Substitutions in a nanobody against a goby SAM domain-containing protein

The surface this nanobody covers belongs to a SAM domain-containing protein from Gobiidae, the gobies. It is made of helices and neighboring loops, with both hydrophobic and charged side chains. All structures and binding effects described here are computed, and none has been measured.

Target sequence: NVHVALLSLEPKSLSPIDWSMSDVVSYFTAAGFPEQAAAFRTQEIDGKSLLLMQRSDVLTGLSIKLGPALKIYEHHVKALQKIHFEVEEL

Starting nanobody sequence: QVQLQESGGGLVQAGGSLRLSCVASGRTSPNALDVWFRQAPGKERKFVAAIRRGRTKYAESVKGRFTISRDNAKNTVHLQMNSLKPEDTAVYYCHSYFGRPPILYWGKGTQVTVSS

Computed backbone of the complex, before any changes:
Amino acid sequence: NVHVALLSLEPKSLSPIDWSMSDVVSYFTAAGFPEQAAAFRTQEIDGKSLLLMQRSDVLTGLSIKLGPALKIYEHHVKALQKIHFEVEEL
Amino acid sequence: QVQLQESGGGLVQAGGSLRLSCVASGRTSPNALDVWFRQAPGKERKFVAAIRRGRTKYAESVKGRFTISRDNAKNTVHLQMNSLKPEDTAVYYCHSYFGRPPILYWGKGTQVTVSS
Repeated sequence: NVHVALLSLEPKSLSPIDWSMSDVVSYFTAAGFPEQAAAFRTQEIDGKSLLLMQRSDVLTGLSIKLGPALKIYEHHVKALQKIHFEVEEL
Repeated sequence: QVQLQESGGGLVQAGGSLRLSCVASGRTSPNALDVWFRQAPGKERKFVAAIRRGRTKYAESVKGRFTISRDNAKNTVHLQMNSLKPEDTAVYYCHSYFGRPPILYWGKGTQVTVSS
């Protein structure tokens, strides 16, 4: 459907809300967590899920080592959530 | 790999001014979302100001006192902080968010201390 394809090509905000599971995996791989990125696919975390995750979901729900989990939560998941909910309209 | 470095923090008396800078090495996007957050001891990191494509947003607590700006030629974001108050005391962090897919980059932070 050409109309849907054109809407898909338009620039979106920088928010992760429309990210696929593959986009989430790509994000964490590029962010320096290649060993942990697959855990997001295993748990079927897409962008909407990423925006809803709580601290415990990251620290205990992904079955990843604690050190990387803390960095992933504090530097990425929590920060992306704050940007989406507090800054999103830029 | 992109790295962010904050500078310009320090000790200043209430009512004073400071100008923070955040320099990005390797920055390739003029369309980045640049954000300042701050974190006081024992508290959650809080939004301060953001800029993208010349559009700005400020936390209510800093409106009228702080100004964010961006120098694309130098890959630098500035935060001009005027009329500083003791409650502005915190470590200030710059973040830059850009790319396809966008990646969130972090600075190491710079301490701002406002004495009464």

Numbering runs sequentially along each chain and follows no antibody scheme. At the start, the nanobody's CDR3 loop lies against target Leu14, Trp19, Tyr27, Ala30, Ala79, Leu80 and Ile83. CDR1 and CDR2 reach the target's tail, Glu86 to Leu90, while framework residues meet the helix between Glu74 and Ile83. Substitutions are always in the nanobody. Each variant is built from and compared with the reference, the best design so far, which is initially the starting sequence.

The Leu104Lys substitution in CDR3 is predicted to compromise affinity severely. In the reference, Leu104 nestles against target Ala79, Leu80 and Ile83 and makes a backbone hydrogen bond to Tyr27. The lysine variant cannot be placed reliably on the target, probably because a charge is costly to bury in so hydrophobic a patch.

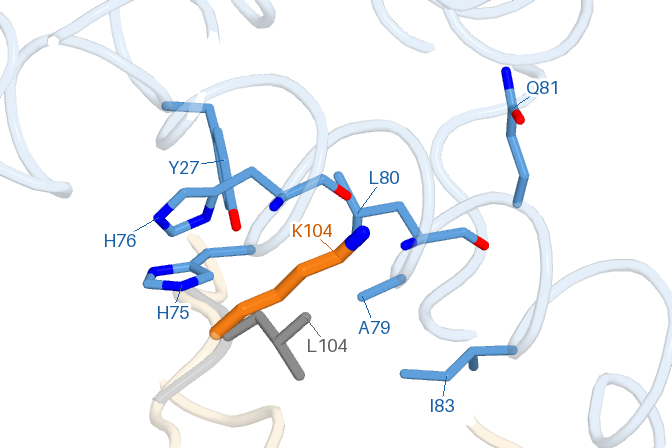
Leu104Lys laid onto the reference pose near target Tyr27, Ala79, Leu80 and Ile83, with the old side chain gray, the new one orange and target residues blue. These views use one predicted model apiece and draw its polar contacts as dashes; only those that persist from model to model count as bonds in the text.

With Ala50Ser in CDR2, predicted binding weakens. Alanine only grazes target Val87 and Leu90, and serine grazes Val87 alone. Nearby, nanobody Arg52 loses its hold on Leu90, and Lys57 its hydrogen bond to the Glu86 backbone. The added hydroxyl may unsettle the way the tail lies against CDR2.

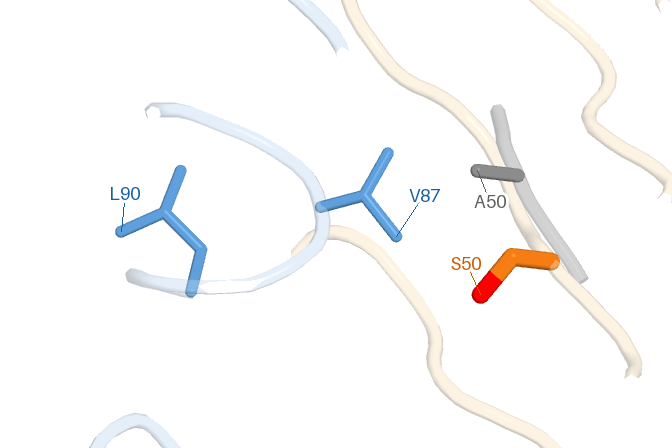
Ala50Ser beside target Val87 and Leu90.

The next variant combines Leu33Phe, Ile103Ser and Leu104Tyr, and in the model it appears to impair binding greatly. Leu33 of CDR1 normally rests against target Val87 and Leu90, and Ile103 against Tyr27 and Ala30. Two leucines become bulkier and a hydrophobic contact turns polar, but without a dependable model of the complex, none can be singled out.

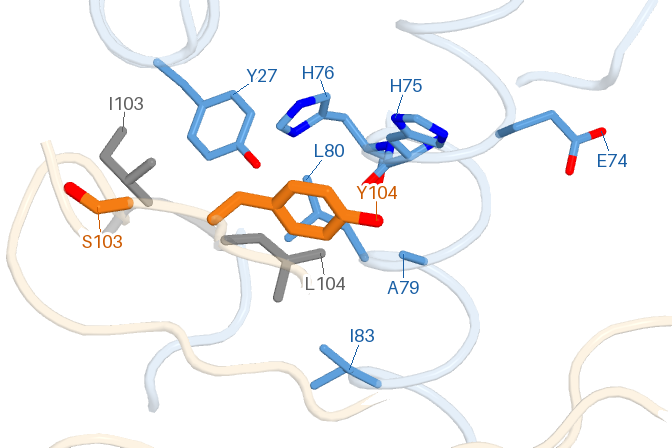
Leu104Tyr and Ile103Ser laid onto the reference pose near target Tyr27, Ala79, Leu80 and Ile83.

For Leu33Val, Tyr97Ser and Leu104Tyr, the prediction is that binding is sharply down. Tyr97 in CDR3 covers target Leu14 and Leu80 and hydrogen-bonds to the Leu14 backbone. Serine offers far less hydrophobic surface, although the other substitutions may matter as much, and no convincing arrangement emerges.

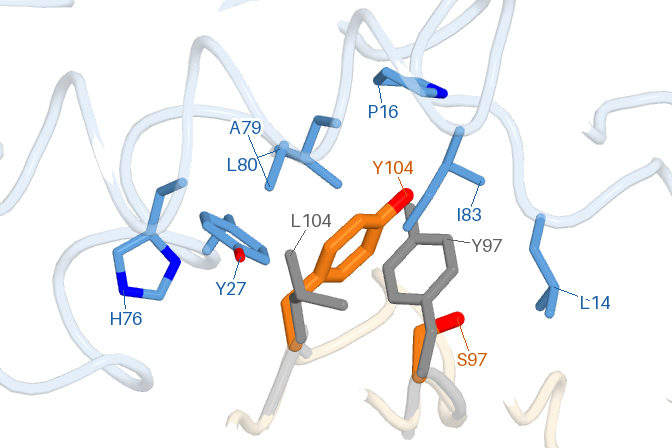
Leu104Tyr and Tyr97Ser laid onto the reference pose near target Leu14, Tyr27 and Leu80.

The Tyr97Val variant is expected to bind much less tightly than the reference. Its placement is uncertain, and this time a single substitution is responsible. Valine is hydrophobic but short and branched close to the backbone, so it may fail to span the space between target Leu14 and Leu80.

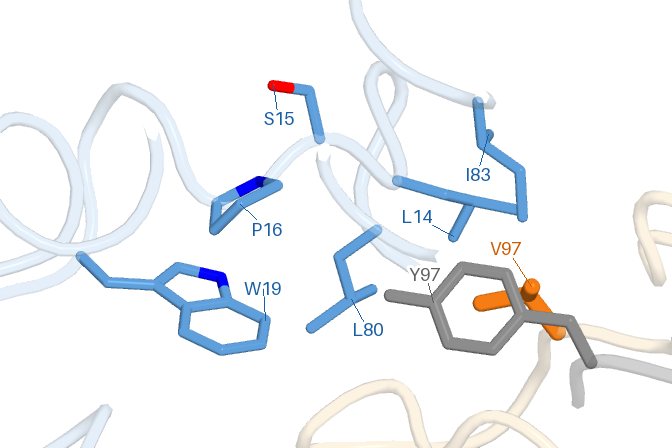
Tyr97Val with target Leu14, Trp19, Leu80 and Ile83.

Together, Ala50Thr, Tyr97Phe and Leu104Asp compromise predicted affinity heavily. The model settles on no trustworthy complex. An aspartate facing target Ala79 and Leu80 is a plausible cause, by analogy with lysine, but the three effects cannot be separated.

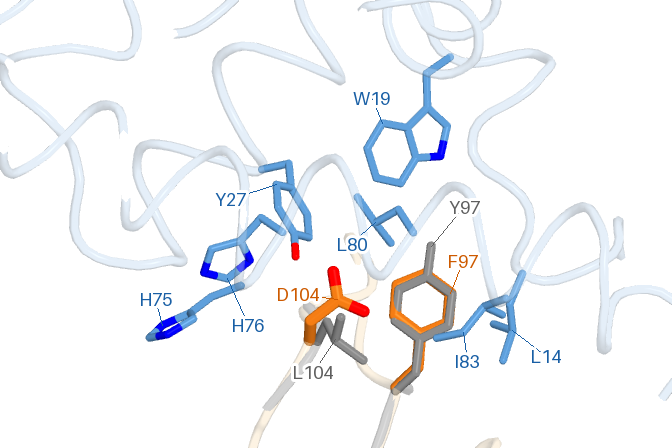
Tyr97Phe and Leu104Asp laid onto the reference pose near target Leu14, Tyr27, Leu80 and Ile83.

With Arg52Asn in CDR2, modeled binding weakens greatly. Arginine lies along target Leu14 and Leu90 and hydrogen-bonds to the Leu90 backbone, whereas asparagine only brushes Leu14. New contacts from nanobody Phe47 and Lys57 to the tail do not compensate. Arginine's value probably lies in its reach, with a hydrocarbon stem for packing and a polar tip for bonding.

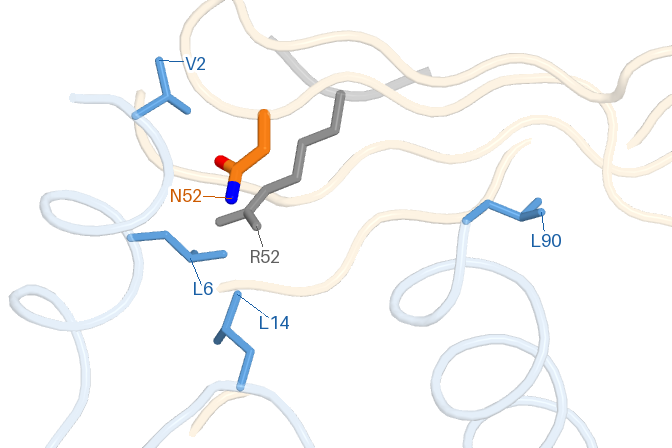
Arg52Asn with target Leu14 and Leu90.

Leu104Met is modeled next, and it appears to impair binding substantially. Methionine keeps the backbone bond to target Tyr27 and contact with Ala79 and Ile83, but loses Leu80. Nanobody Phe37 also leaves Ile83 and Trp106 loosens from Glu74 and His75, although Leu33 and Lys57 gain contacts. Hydrophobicity alone seems insufficient here, and leucine's branched shape may fit better.

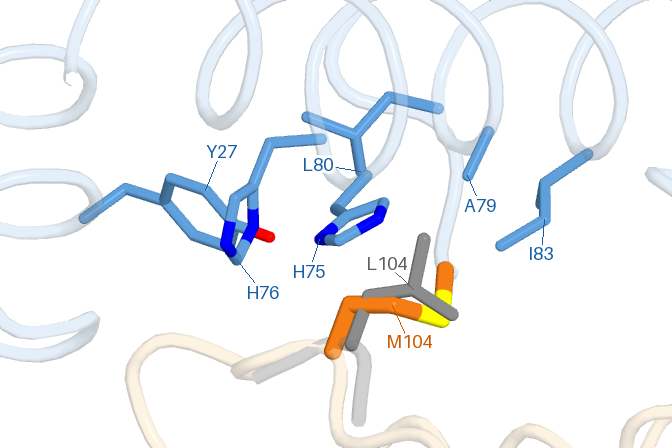
Leu104Met with target Tyr27, Ala79, Leu80 and Ile83.

The call for Leu33Val, Arg52Trp and Lys57Val is that predicted binding is far down. All three original residues hold the target's tail, and both basic ones hydrogen-bond to its backbone. The replacements may disrupt that grip, but the modeled complex is too uncertain to show how.

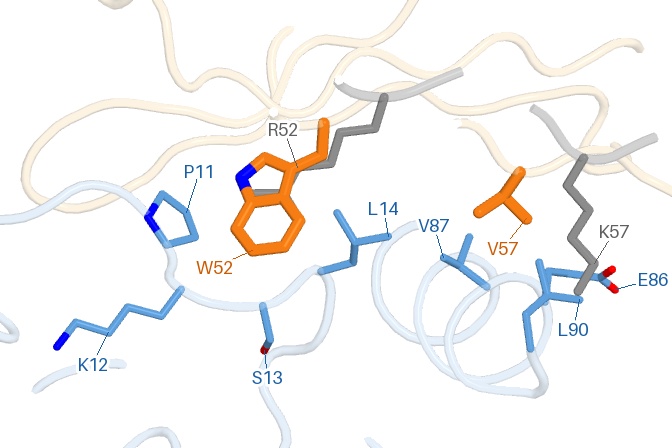
Arg52Trp and Lys57Val with target Leu14, Glu86, Val87 and Leu90.

The Pro102Asp variant is expected to bind less tightly than the reference. This CDR3 proline sits against target Leu14 and Trp19, while aspartate leaves both and just skims Tyr27. Nanobody Tyr97 and Arg45 lose hydrogen bonds, though Lys57 gains a salt bridge to target Glu89. Proline likely supplies both a nonpolar surface and stiffness in the loop.

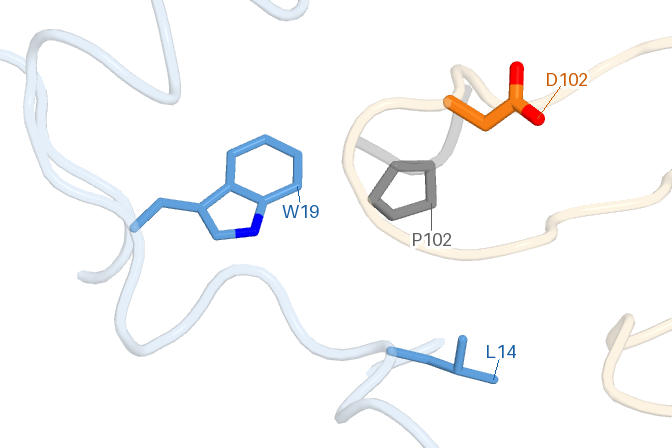
Pro102Asp with target Leu14 and Trp19.

The combination of Arg52Gln, Tyr97Pro and Leu104Pro lowers predicted affinity. The nanobody shifts on the target: Pro97 meets target Leu80 and Ile83, Pro104 moves to Tyr27, Ala30 and Ala31, and Gln52 hardly reaches Leu14. Nanobody Phe98 takes up contact with Leu14. This rearrangement may explain why the loss is milder than for other changes at these positions.

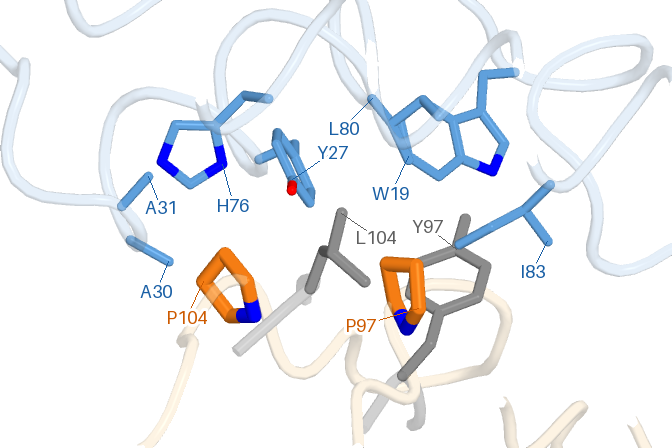
Leu104Pro and Tyr97Pro with target Tyr27, Ala30, Ala31, Leu80 and Ile83.

With Leu33Tyr and Leu104Tyr, computed binding weakens drastically. Two leucines in hydrophobic contacts become large rings bearing hydroxyls, and no reliable complex results. Crowding is a reasonable guess, but Leu104Tyr has not been tested apart from a change at position 33.

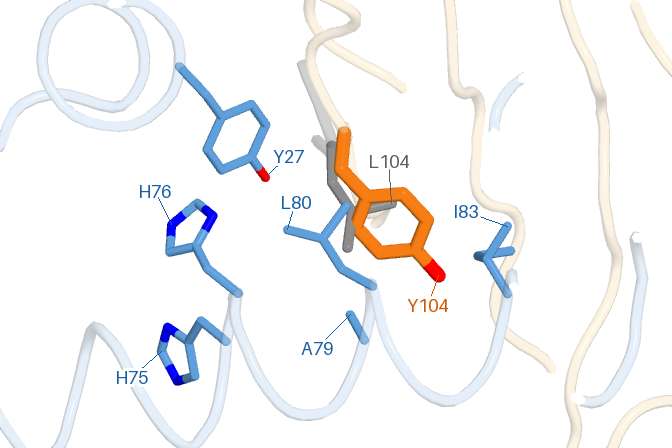
Leu104Tyr with target Tyr27, Ala79, Leu80 and Ile83.

When Ile103Leu is modeled, it appears to leave binding essentially unaffected. Leucine keeps target Tyr27 and Ala30 and adds Ala31. Meanwhile nanobody Leu104 loses Ile83, and Trp106 loses its Glu74 contact and its bond to His75. Position 103 seems tolerant of a different aliphatic shape, and those Trp106 losses alone probably do not explain a large drop.

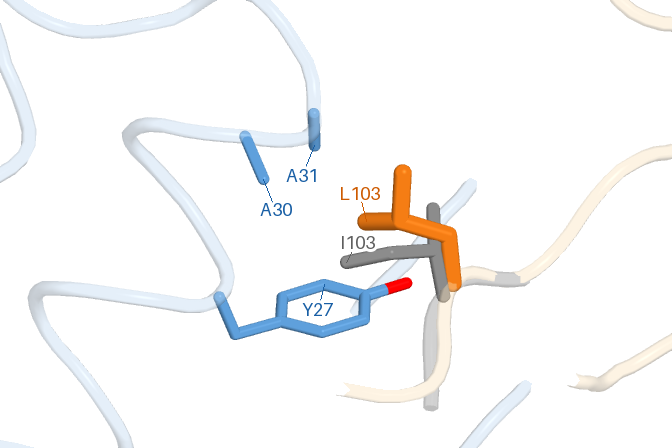
Ile103Leu with target Tyr27, Ala30 and Ala31.

For Leu33Tyr with Tyr97Asp, predicted binding is steeply down. The variant has no well-defined position on the target. Aspartate would put a charge between target Leu14 and Leu80, and tyrosine could crowd Val87 and Leu90, so either may contribute.

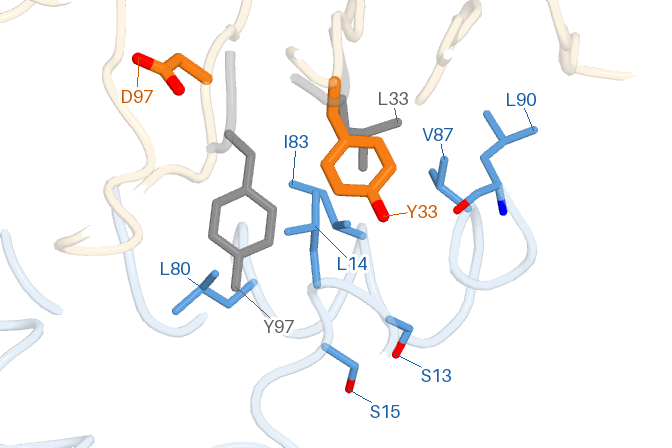
Leu33Tyr and Tyr97Asp laid onto the reference pose near target Leu14, Leu80, Val87 and Leu90.

The variant carrying Pro30Ile, Lys57Arg and Ile103Val is expected to bind more tightly than the reference. Where Lys57 bonded to the target's Glu86 backbone, Arg57 forms a salt bridge with Glu88, bonds to the Glu89 backbone and lies against Leu90. Val103 adds Ala31 to its Tyr27 and Ala30 contacts, and nanobody Pro101 gains Ser26. Position 30 in CDR1 makes no lasting contact with either residue. Arginine's broad, positive tip suits an acidic tail, though its contribution is not isolated. All three substitutions enter the new reference.

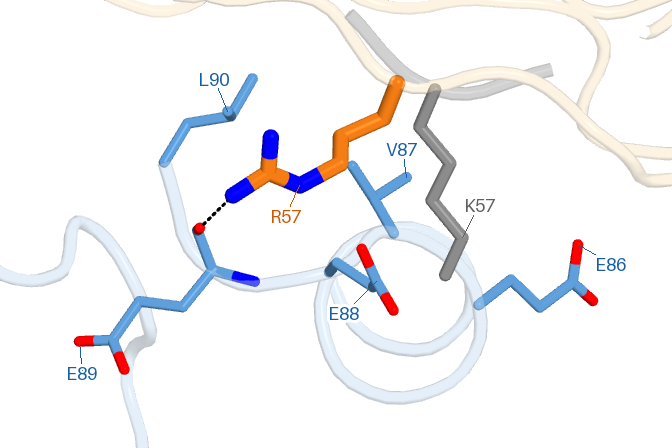
Lys57Arg with the target's tail, Glu86 to Leu90.

The Tyr97Leu substitution boosts predicted affinity. Leucine gives up the hydrogen bond to the target's Leu14 backbone but keeps contact with Leu14 and Leu80, while nanobody Pro102 picks up Trp19, which it also touched at the start. The hydroxyl is thus dispensable in this background. Leucine reaches farther than valine, suggesting that the site needs a sufficiently long hydrophobic side chain. This variant becomes the reference.

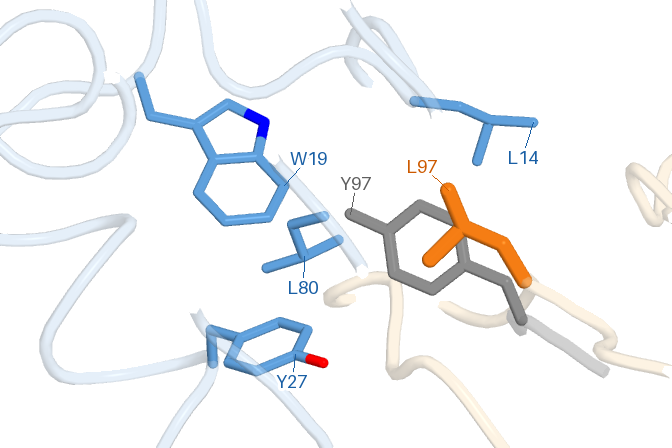
Tyr97Leu with target Leu14, Trp19, Tyr27 and Leu80.

With His95Ile and Leu97Phe, predicted binding improves. Phenylalanine retains target Leu14 and Leu80 and reaches Trp19, which nanobody Pro102 releases. Arg45 gains a salt bridge to target Glu74, and Leu104 loses Ile83. Neither histidine nor isoleucine at 95 touches the target consistently, so any effect there is probably indirect. The ring may fill the site more fully, which would point to its companion substitutions in the earlier Tyr97Phe variant, but the credit here belongs to the pair. Both are carried forward.

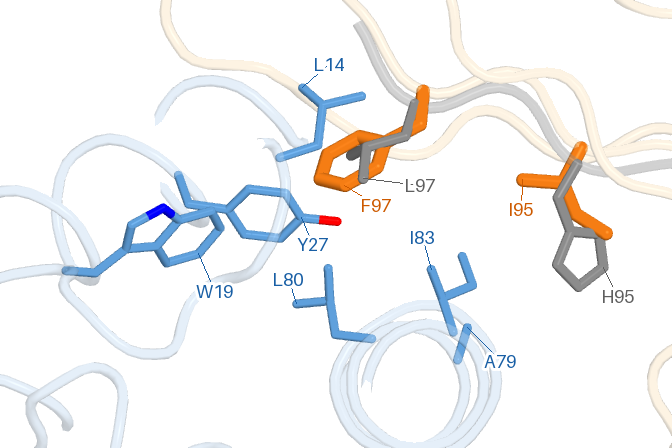
Leu97Phe and His95Ile with target Leu14, Trp19 and Leu80.

Modeling Pro101Gln with Val103Thr suggests that the pair impairs binding. Gln101 keeps target Ser26 but loses the proline's contact with Ala30. Thr103, similar to valine in shape but polar, only skims Tyr27 and Ala30. The Arg45 salt bridge also disappears, and new hydrogen bonds to target Glu10 and Lys12 do not make up the difference. This edge appears to prefer nonpolar partners, and the reference stands.

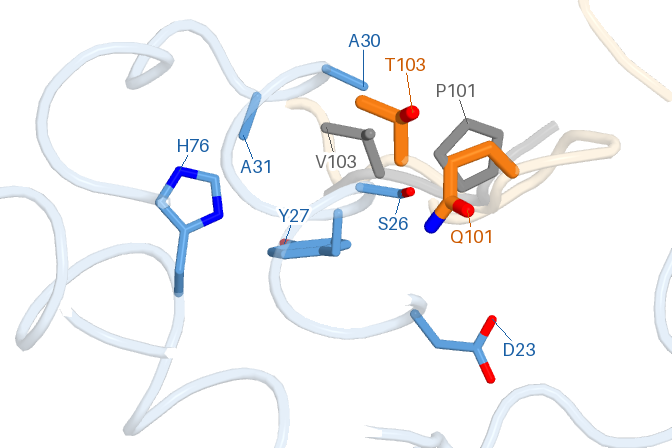
Pro101Gln and Val103Thr with target Ser26, Tyr27, Ala30 and Ala31.

The best design overall carries Pro30Ile, Lys57Arg, His95Ile, Tyr97Phe and Ile103Val. It is predicted to bind far better than the starting nanobody, with a confidently modeled interface.

Final nanobody sequence: QVQLQESGGGLVQAGGSLRLSCVASGRTSINALDVWFRQAPGKERKFVAAIRRGRTRYAESVKGRFTISRDNAKNTVHLQMNSLKPEDTAVYYCISFFGRPPVLYWGKGTQVTVSS

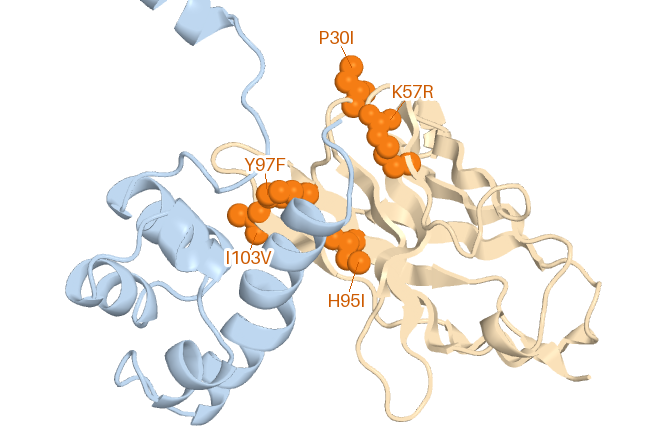
The whole final complex, with the target pale blue, the nanobody pale orange and the side chains that differ from the start as orange spheres.

The predictions favor a close-fitting, nonpolar CDR3. Position 97 does well with leucine or phenylalanine against target Leu14 and Leu80, and position 104 does best with leucine against Ala79 and Leu80. Prolines at 101 and 102 and an aliphatic residue at 103 complete the cover over Leu14, Tyr27, Ala30 and Ala31.

Along the target's acidic tail, the favored designs pair long, basic side chains at 52 and 57, both arginine in the best one, with Leu33 and a small Ala50. They also retain framework Phe37, Phe47 and Trp106 for packing, and Glu44 and Arg45 for salt bridges to target Lys78 and Glu74, although none of these was varied. The predictions argue against charged or polar replacements in the hydrophobic CDR3 contacts, valine at 97, shortening Arg52, adding a hydroxyl at 50, and replacing Leu104, even with methionine.